# Reshaping a minibinder for a PucR helix-turn-helix domain

How can a small protein cover a patch of nonpolar side chains while also satisfying the backbone hydrogen bonds that run through it? That is the problem posed by this site on a PucR C-terminal helix-turn-helix domain-containing protein from Actinomycetes. All structures and binding effects here come from computation, not experiment.

Target sequence: MHCYRHESPTGDVLIVQPPARTADPPRPVLAALAGVRCGVSPVVAGLSQAPRAVRLASAAAGASRAGAGPRRLEDAWLDVFVAGSRELAAELAHQVLGPLSALGEAEGERLLETVRTHLAGSGSVADTATALYCHRNTVQHRFARFRELTGRDVRVPEDAAVVALALRAADALS

Starting binder: QRPSILNWEFMVIVIRADDDGDFELAKAVLEKLMRKFGIGSIDDLLEEAKALREENDDDDDEDEEIEEAFDALVELLEEFQ

Structure prediction before any mutation:
Amino acid sequence: MHCYRHESPTGDVLIVQPPARTADPPRPVLAALAGVRCGVSPVVAGLSQAPRAVRLASAAAGASRAGAGPRRLEDAWLDVFVAGSRELAAELAHQVLGPLSALGEAEGERLLETVRTHLAGSGSVADTATALYCHRNTVQHRFARFRELTGRDVRVPEDAAVVALALRAADALS
Amino acid sequence: QRPSILNWEFMVIVIRADDDGDFELAKAVLEKLMRKFGIGSIDDLLEEAKALREENDDDDDEDEEIEEAFDALVELLEEFQ
């Protein structure tokens, strides 16, 4: 295993040879970095690519939480884009989720739980209802209510993507 | 077998130490890696690039690739000053 390190006051950079043409770091490196906030670049070829790979790994690290261990860029795209501009993240969360502030705390929490469950699942109303232990009609009503307040219907793919980003942005700001 | 720095496939891992606790954790982990796996320094790669520059002064295409590798390593070291 070939691994090279540069140490700095703000953090460390490792240049690591991947095993056998994979996108994964070597397992000893993963084990040693378990619980350490870090980002992993894609595999690149030739040392002329090192500055670009550092910037990509830095973006993935910026999207990571303390204690999460190594985060690969390709597993982190939504969080990377949210982390890329605090101002845009705040505006996105405000425009999409701000209308929910007119609700009582309990109703707002129920709508968000239903939306988060749907976005994390298959995109099926039936599967969402099953995961929430409620009737399909309840889920449909909550989505209609969410649309009424936010203008976004999470059953529509583009709206679901915008809402998913807004929720990631709200989580990153809290 | 030593990889050629001109064709080497690699990935970068960036470790962030945002406060004193994160810094001590990262330092302890990296010291463990160094003892266990014999990790080199990026300065060693820079010395290899310098050696290639001195050996390959007549091949324009390889000279350019060696200079690009050298410049990239210098840029990397400067970026993390």

The 81-residue binder threads a strand between target segments D12–V16 and R37–S41, with loops and helices covering the surrounding surface. Every swap is in the binder, and each variant is compared with the parent sequence, the best design up to that point.

## P3S+W8G+R16I

With P3S+W8G+R16I, predicted affinity holds about level. Glycine keeps the backbone hydrogen bond to target G46 but gives up the tryptophan's contacts with target Y4, I15, Q17 and L47. Binder I16 adds contact with target R37 and A61, which may compensate. Position 3 stays off the interface.

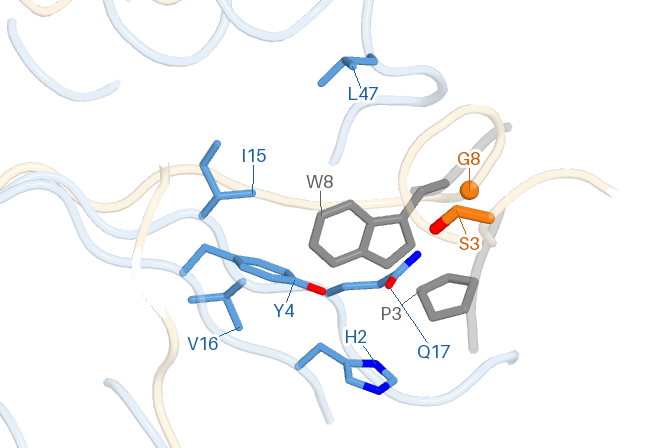
W8G and P3S near target Y4, I15, Q17 and L47, with old side chains gray, new ones orange and target residues blue. The close-ups each come from a single predicted structure, whose polar contacts are dashed; the description keeps to bonds found in a majority of the models.

## V12N+I13W+M34Y

V12N+I13W+M34Y underperforms in silico. Asparagine retains the hydrogen bonds to target S41 but loses target V54 and A57, suggesting a poor match for this nonpolar spot. Tryptophan trades target L14 and C38 for V16, P26 and V29, while binder Y34 leaves target R5. Any of these could contribute.

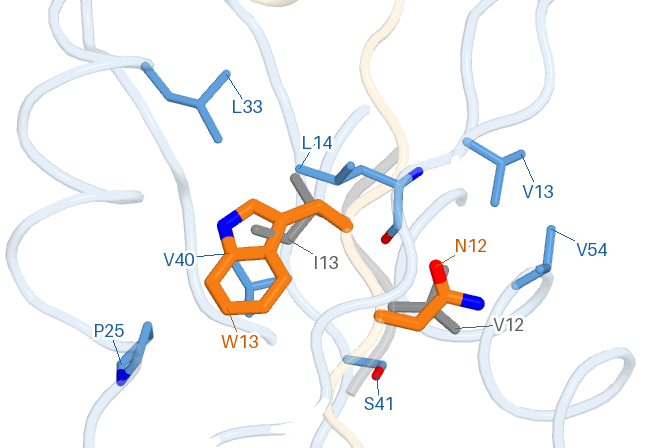
I13W and V12N with target L14, P25, L33, S41 and V54.

## I42L+E75K+L77Y

I42L+E75K+L77Y makes no clear difference to the prediction. Leucine touches less of the target than isoleucine but preserves the backbone bond to target R5. Lysine forfeits the salt bridge with target R55, and tyrosine stays against target H6. That salt bridge appears dispensable here.

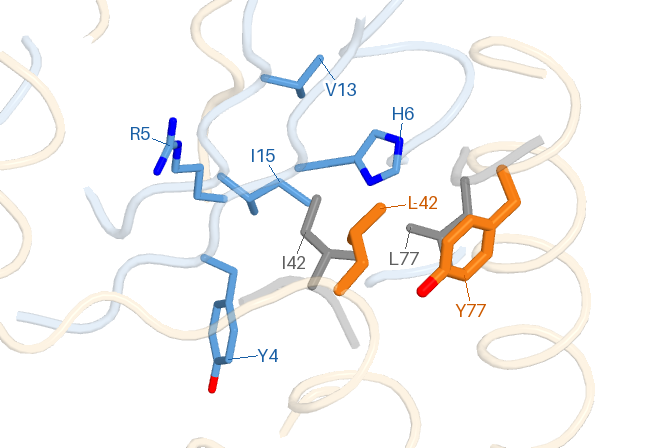
I42L and L77Y with target R5, H6 and I15.

## F37Y+I42K

The modelled interface deteriorates with F37Y+I42K. Tyrosine meets target M1 and P28 just as phenylalanine does. Lysine keeps target H6 but, unlike leucine, loses the backbone bond to target R5. A positive charge beside that arginine is the likelier problem.

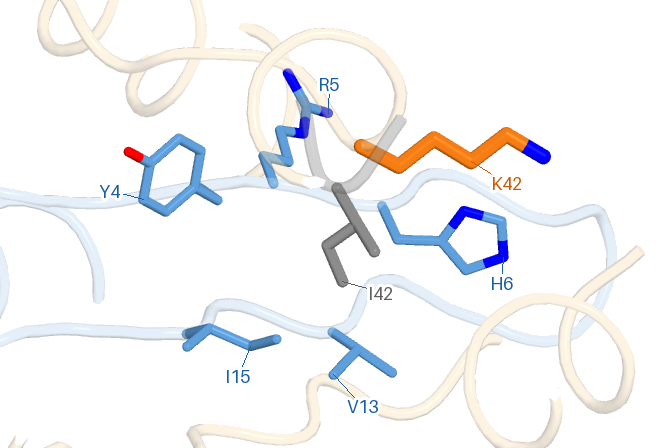
I42K with target R5, H6 and I15.

## R2A+V14E

R2A+V14E ties with the parent sequence in silico. Binder R2 only grazes the target, so little is lost there. Glutamate preserves valine's contacts with target G39, A57 and S58 and adds a hydrogen bond to S58. Position 14 seems to have room for a polar group.

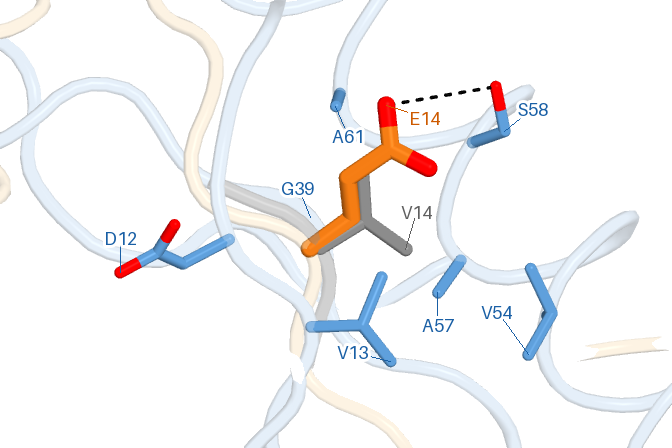
V14E with target G39, A57 and S58.

## E9D+A17S+I42K

For E9D+A17S+I42K, predicted affinity falls. Aspartate settles against target V43 and serine against target T10, but binder K42 again loses the backbone bond to target R5. Binder D18 also loses its salt bridge with target R37. The repeat strengthens the case against lysine without isolating it.

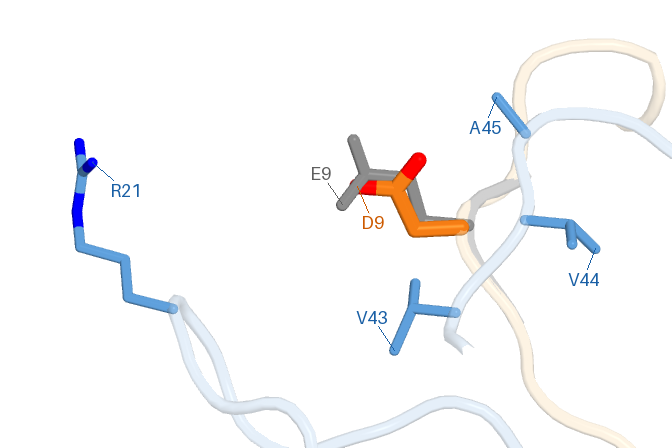
E9D with target V43, V44 and A45.

## F10L+V14K

F10L+V14K leaves predicted affinity about unchanged. Leucine retains target I15, V44 and L47 but no longer reaches G46 or A50. Lysine extends to target A61 and hydrogen-bonds to target T10 and the G11 backbone. Position 14 thus appears to accept either charge.

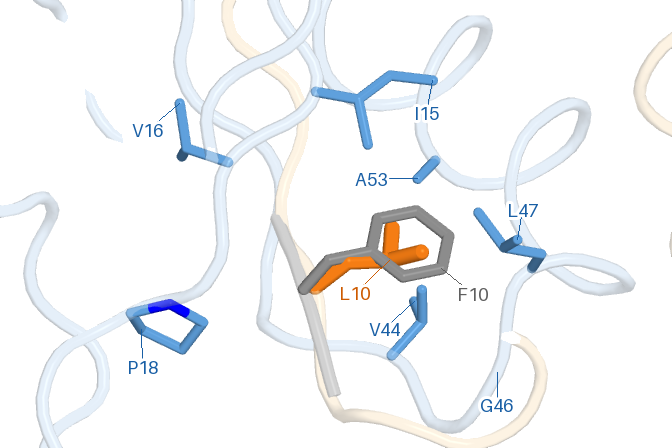
F10L with target I15, V44, G46 and L47.

## L6K+F23Y+L33A

The prediction hardly moves for L6K+F23Y+L33A. Binder positions 6 and 23 merely brush the target before and after. Alanine gives up most of leucine's contact with target V29 and A32, so this patch may contribute little. The starting design remains the parent sequence.

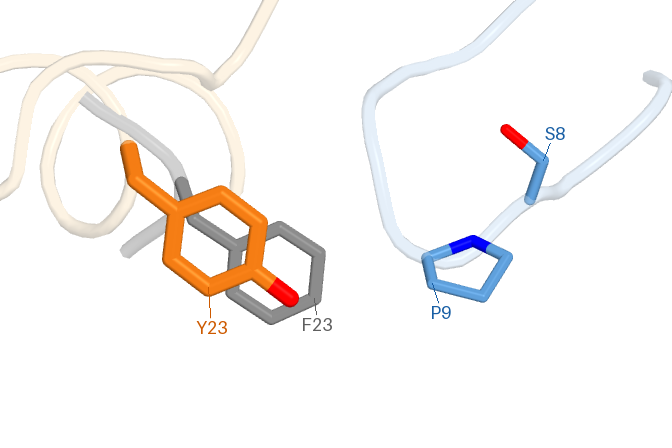
F23Y with target S8 and P9.

## R16V+D22E

R16V+D22E comes out ahead in the prediction. Valine keeps the backbone bond to target R37, adds side-chain contact with R37 and A61, and removes a positive charge beside that arginine. The longer glutamate reaches target A66, which aspartate does not. Isoleucine at 16 makes similar contacts in an earlier tie, alongside W8G, so the credit remains uncertain. Both swaps enter the parent sequence.

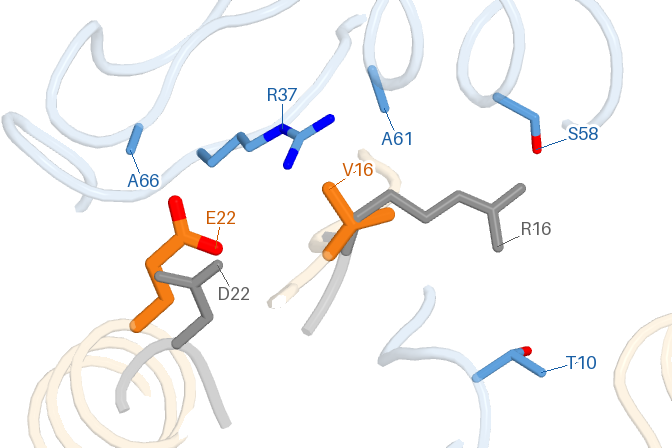
R16V and D22E with target R37, A61 and A66.

## F10I+M11L+V14H

Predicted affinity rises with F10I+M11L+V14H. Isoleucine holds target I15, V44, L47 and A50, exchanging G46 for Q17. Leucine trades target P25 for V16. Histidine adds contact with target V13 and a hydrogen bond to S58, though glutamate also bonds to S58 without a net gain. A better combined fit along the strand is plausible, and all three swaps are carried forward.

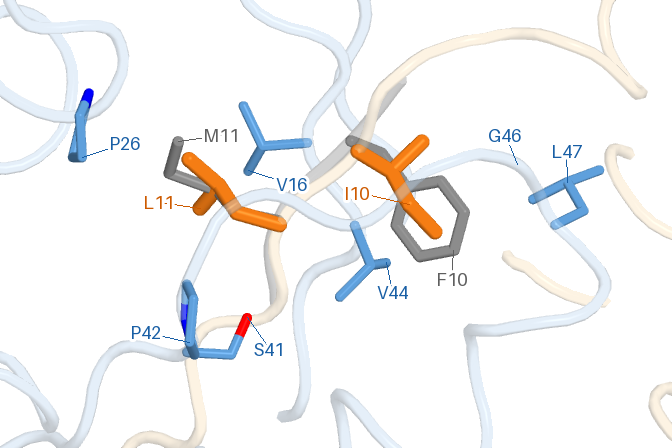
F10I and M11L with target V16, P26, V44 and L47.

## E22K+F37H

E22K+F37H comes out behind in the prediction. In the parent sequence, binder E22 forms a salt bridge with target R37 and touches A66, and lysine loses both. Histidine still meets target M1. The charge reversal near an arginine is the more obvious suspect.

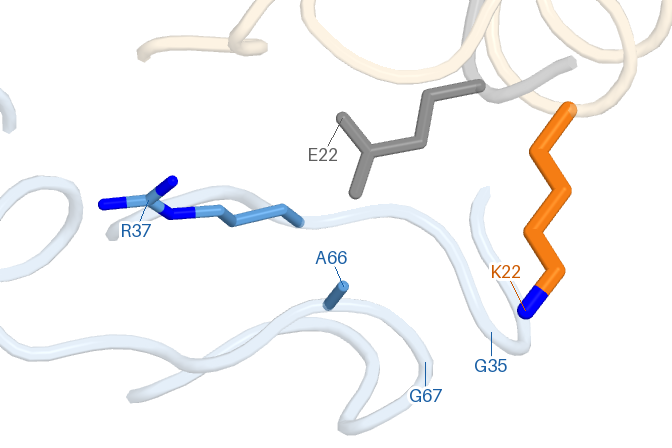
E22K with target R37 and A66.

## L45I+L77Y

Predicted affinity decreases with L45I+L77Y. Isoleucine keeps target Y4 but loses I15 and L47, perhaps because its branch sits closer to the backbone. Tyrosine still touches target H6 but loses the backbone bond to it and the contact with V13. Since L77Y also appears in a tie, suspicion leans toward L45I, although the parent sequence has changed since then.

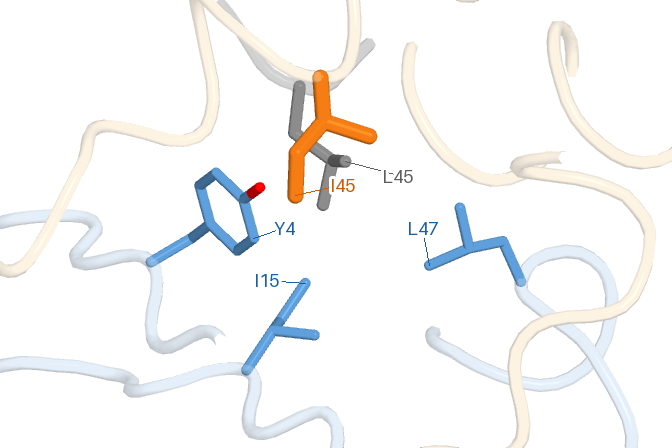
L45I with target Y4, I15 and L47.

## V12I+F37Y+F70Y

V12I+F37Y+F70Y outperforms the parent sequence in silico. Isoleucine keeps all of valine's contacts and adds target I15 and A50, apparently filling the nonpolar pocket more completely. Binder Y37 stays on target M1, while Y70 leaves target L47. The contacts point to V12I, though it is not tested alone. All three swaps are kept.

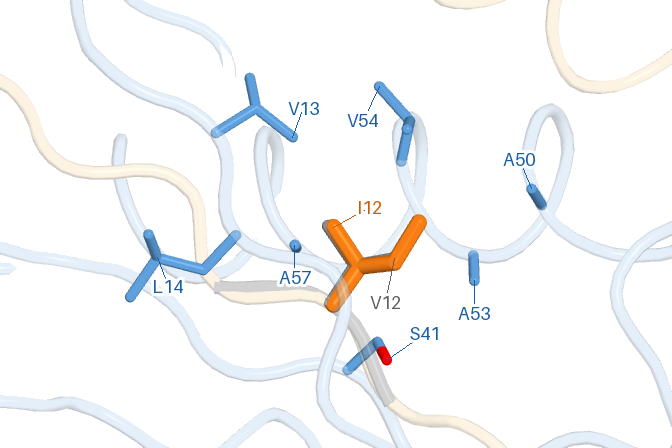
V12I with target S41, A50, A53, V54 and A57.

## I10Y+I12M+M34T

With I10Y+I12M+M34T, predicted affinity falls. Tyrosine gains target Q17 but loses side-chain contact with V44, G46 and A50, and methionine loses target A57. Position 34 only skims target R5 either way. The backbone bonds at 10 and 12 persist, suggesting that side-chain fit suffers.

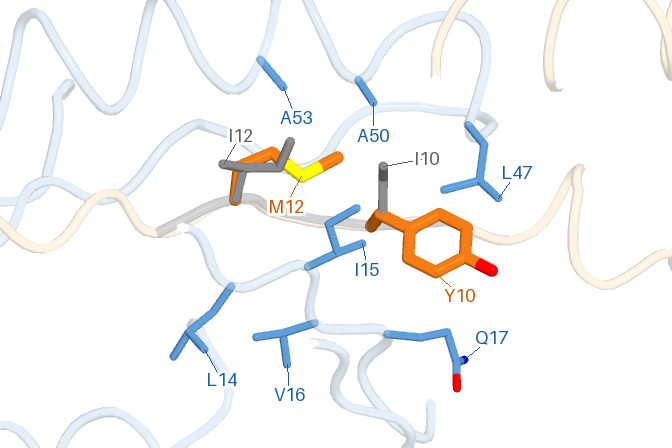
I12M and I10Y with target I15, Q17, L47 and A50.

## V16A+I39M+A69H

The modelled interface deteriorates sharply with V16A+I39M+A69H. Alanine is too short to reach target A61, methionine exchanges target Y4 for L14, and histidine loses target L47. Binder I42 also slips from target Y4 and R5. These scattered losses do not fully explain so large a drop.

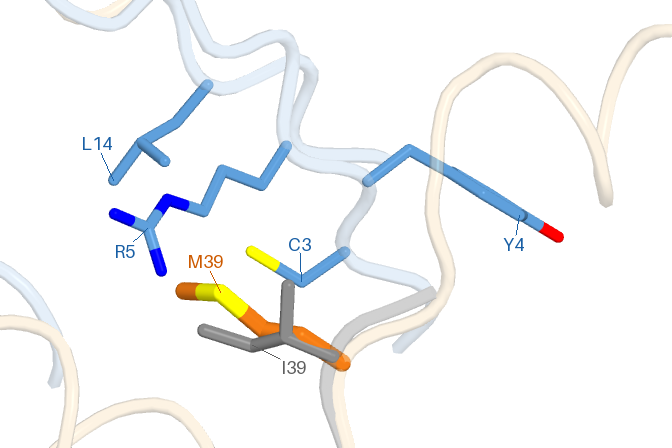
I39M with target C3, Y4, R5 and L14.

## The final design

The best design overall carries F10I+M11L+V12I+V14H+R16V+D22E+F37Y+F70Y. It far outperforms the start in silico, and its interface is predicted with confidence.

Final binder: QRPSILNWEILIIHIVADDDGEFELAKAVLEKLMRKYGIGSIDDLLEEAKALREENDDDDDEDEEIEEAYDALVELLEEFQ

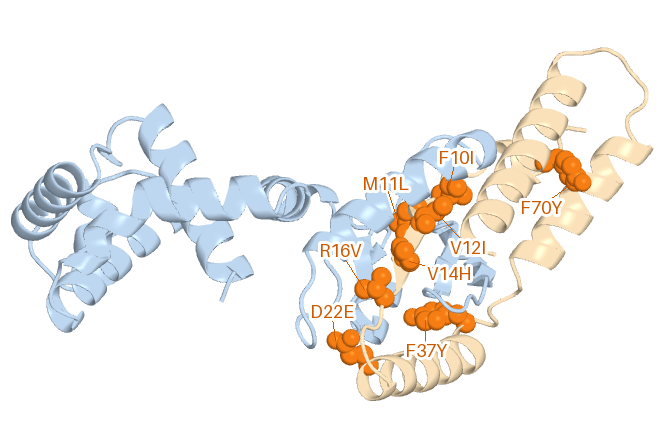
The final complex, with the target pale blue, the binder pale orange and the changed side chains as orange spheres.

## What this target asks of a binder

The predictions favor a binder whose residues 10–16 hydrogen-bond through their backbone to the target segments on either side. Because swaps are always tested in groups, preferences at single positions are inferences.

Branched nonpolar side chains suit most of this stretch: isoleucine at 10 against target V44, L47 and A50, leucine at 11 against target V16, isoleucine at 12 among target A50, A53, V54 and A57, isoleucine at 13 against target L14 and C38, and valine at 16 toward target A61. Position 14 tolerates polar groups, with histidine bonding to target S58.

Around the strand, the favored design places binder D18 and E22 near target R37. It also keeps nonpolar I39, I42 and L45 against target C3–H6, with backbone bonds from binder G40 and I42.

The predictions argue most consistently against lysine at 42 and, less firmly, at 22, both beside target arginines. Tyrosine at 10, asparagine or methionine at 12, tryptophan at 13 and isoleucine at 45 also call for caution, as does V16A+I39M+A69H above all.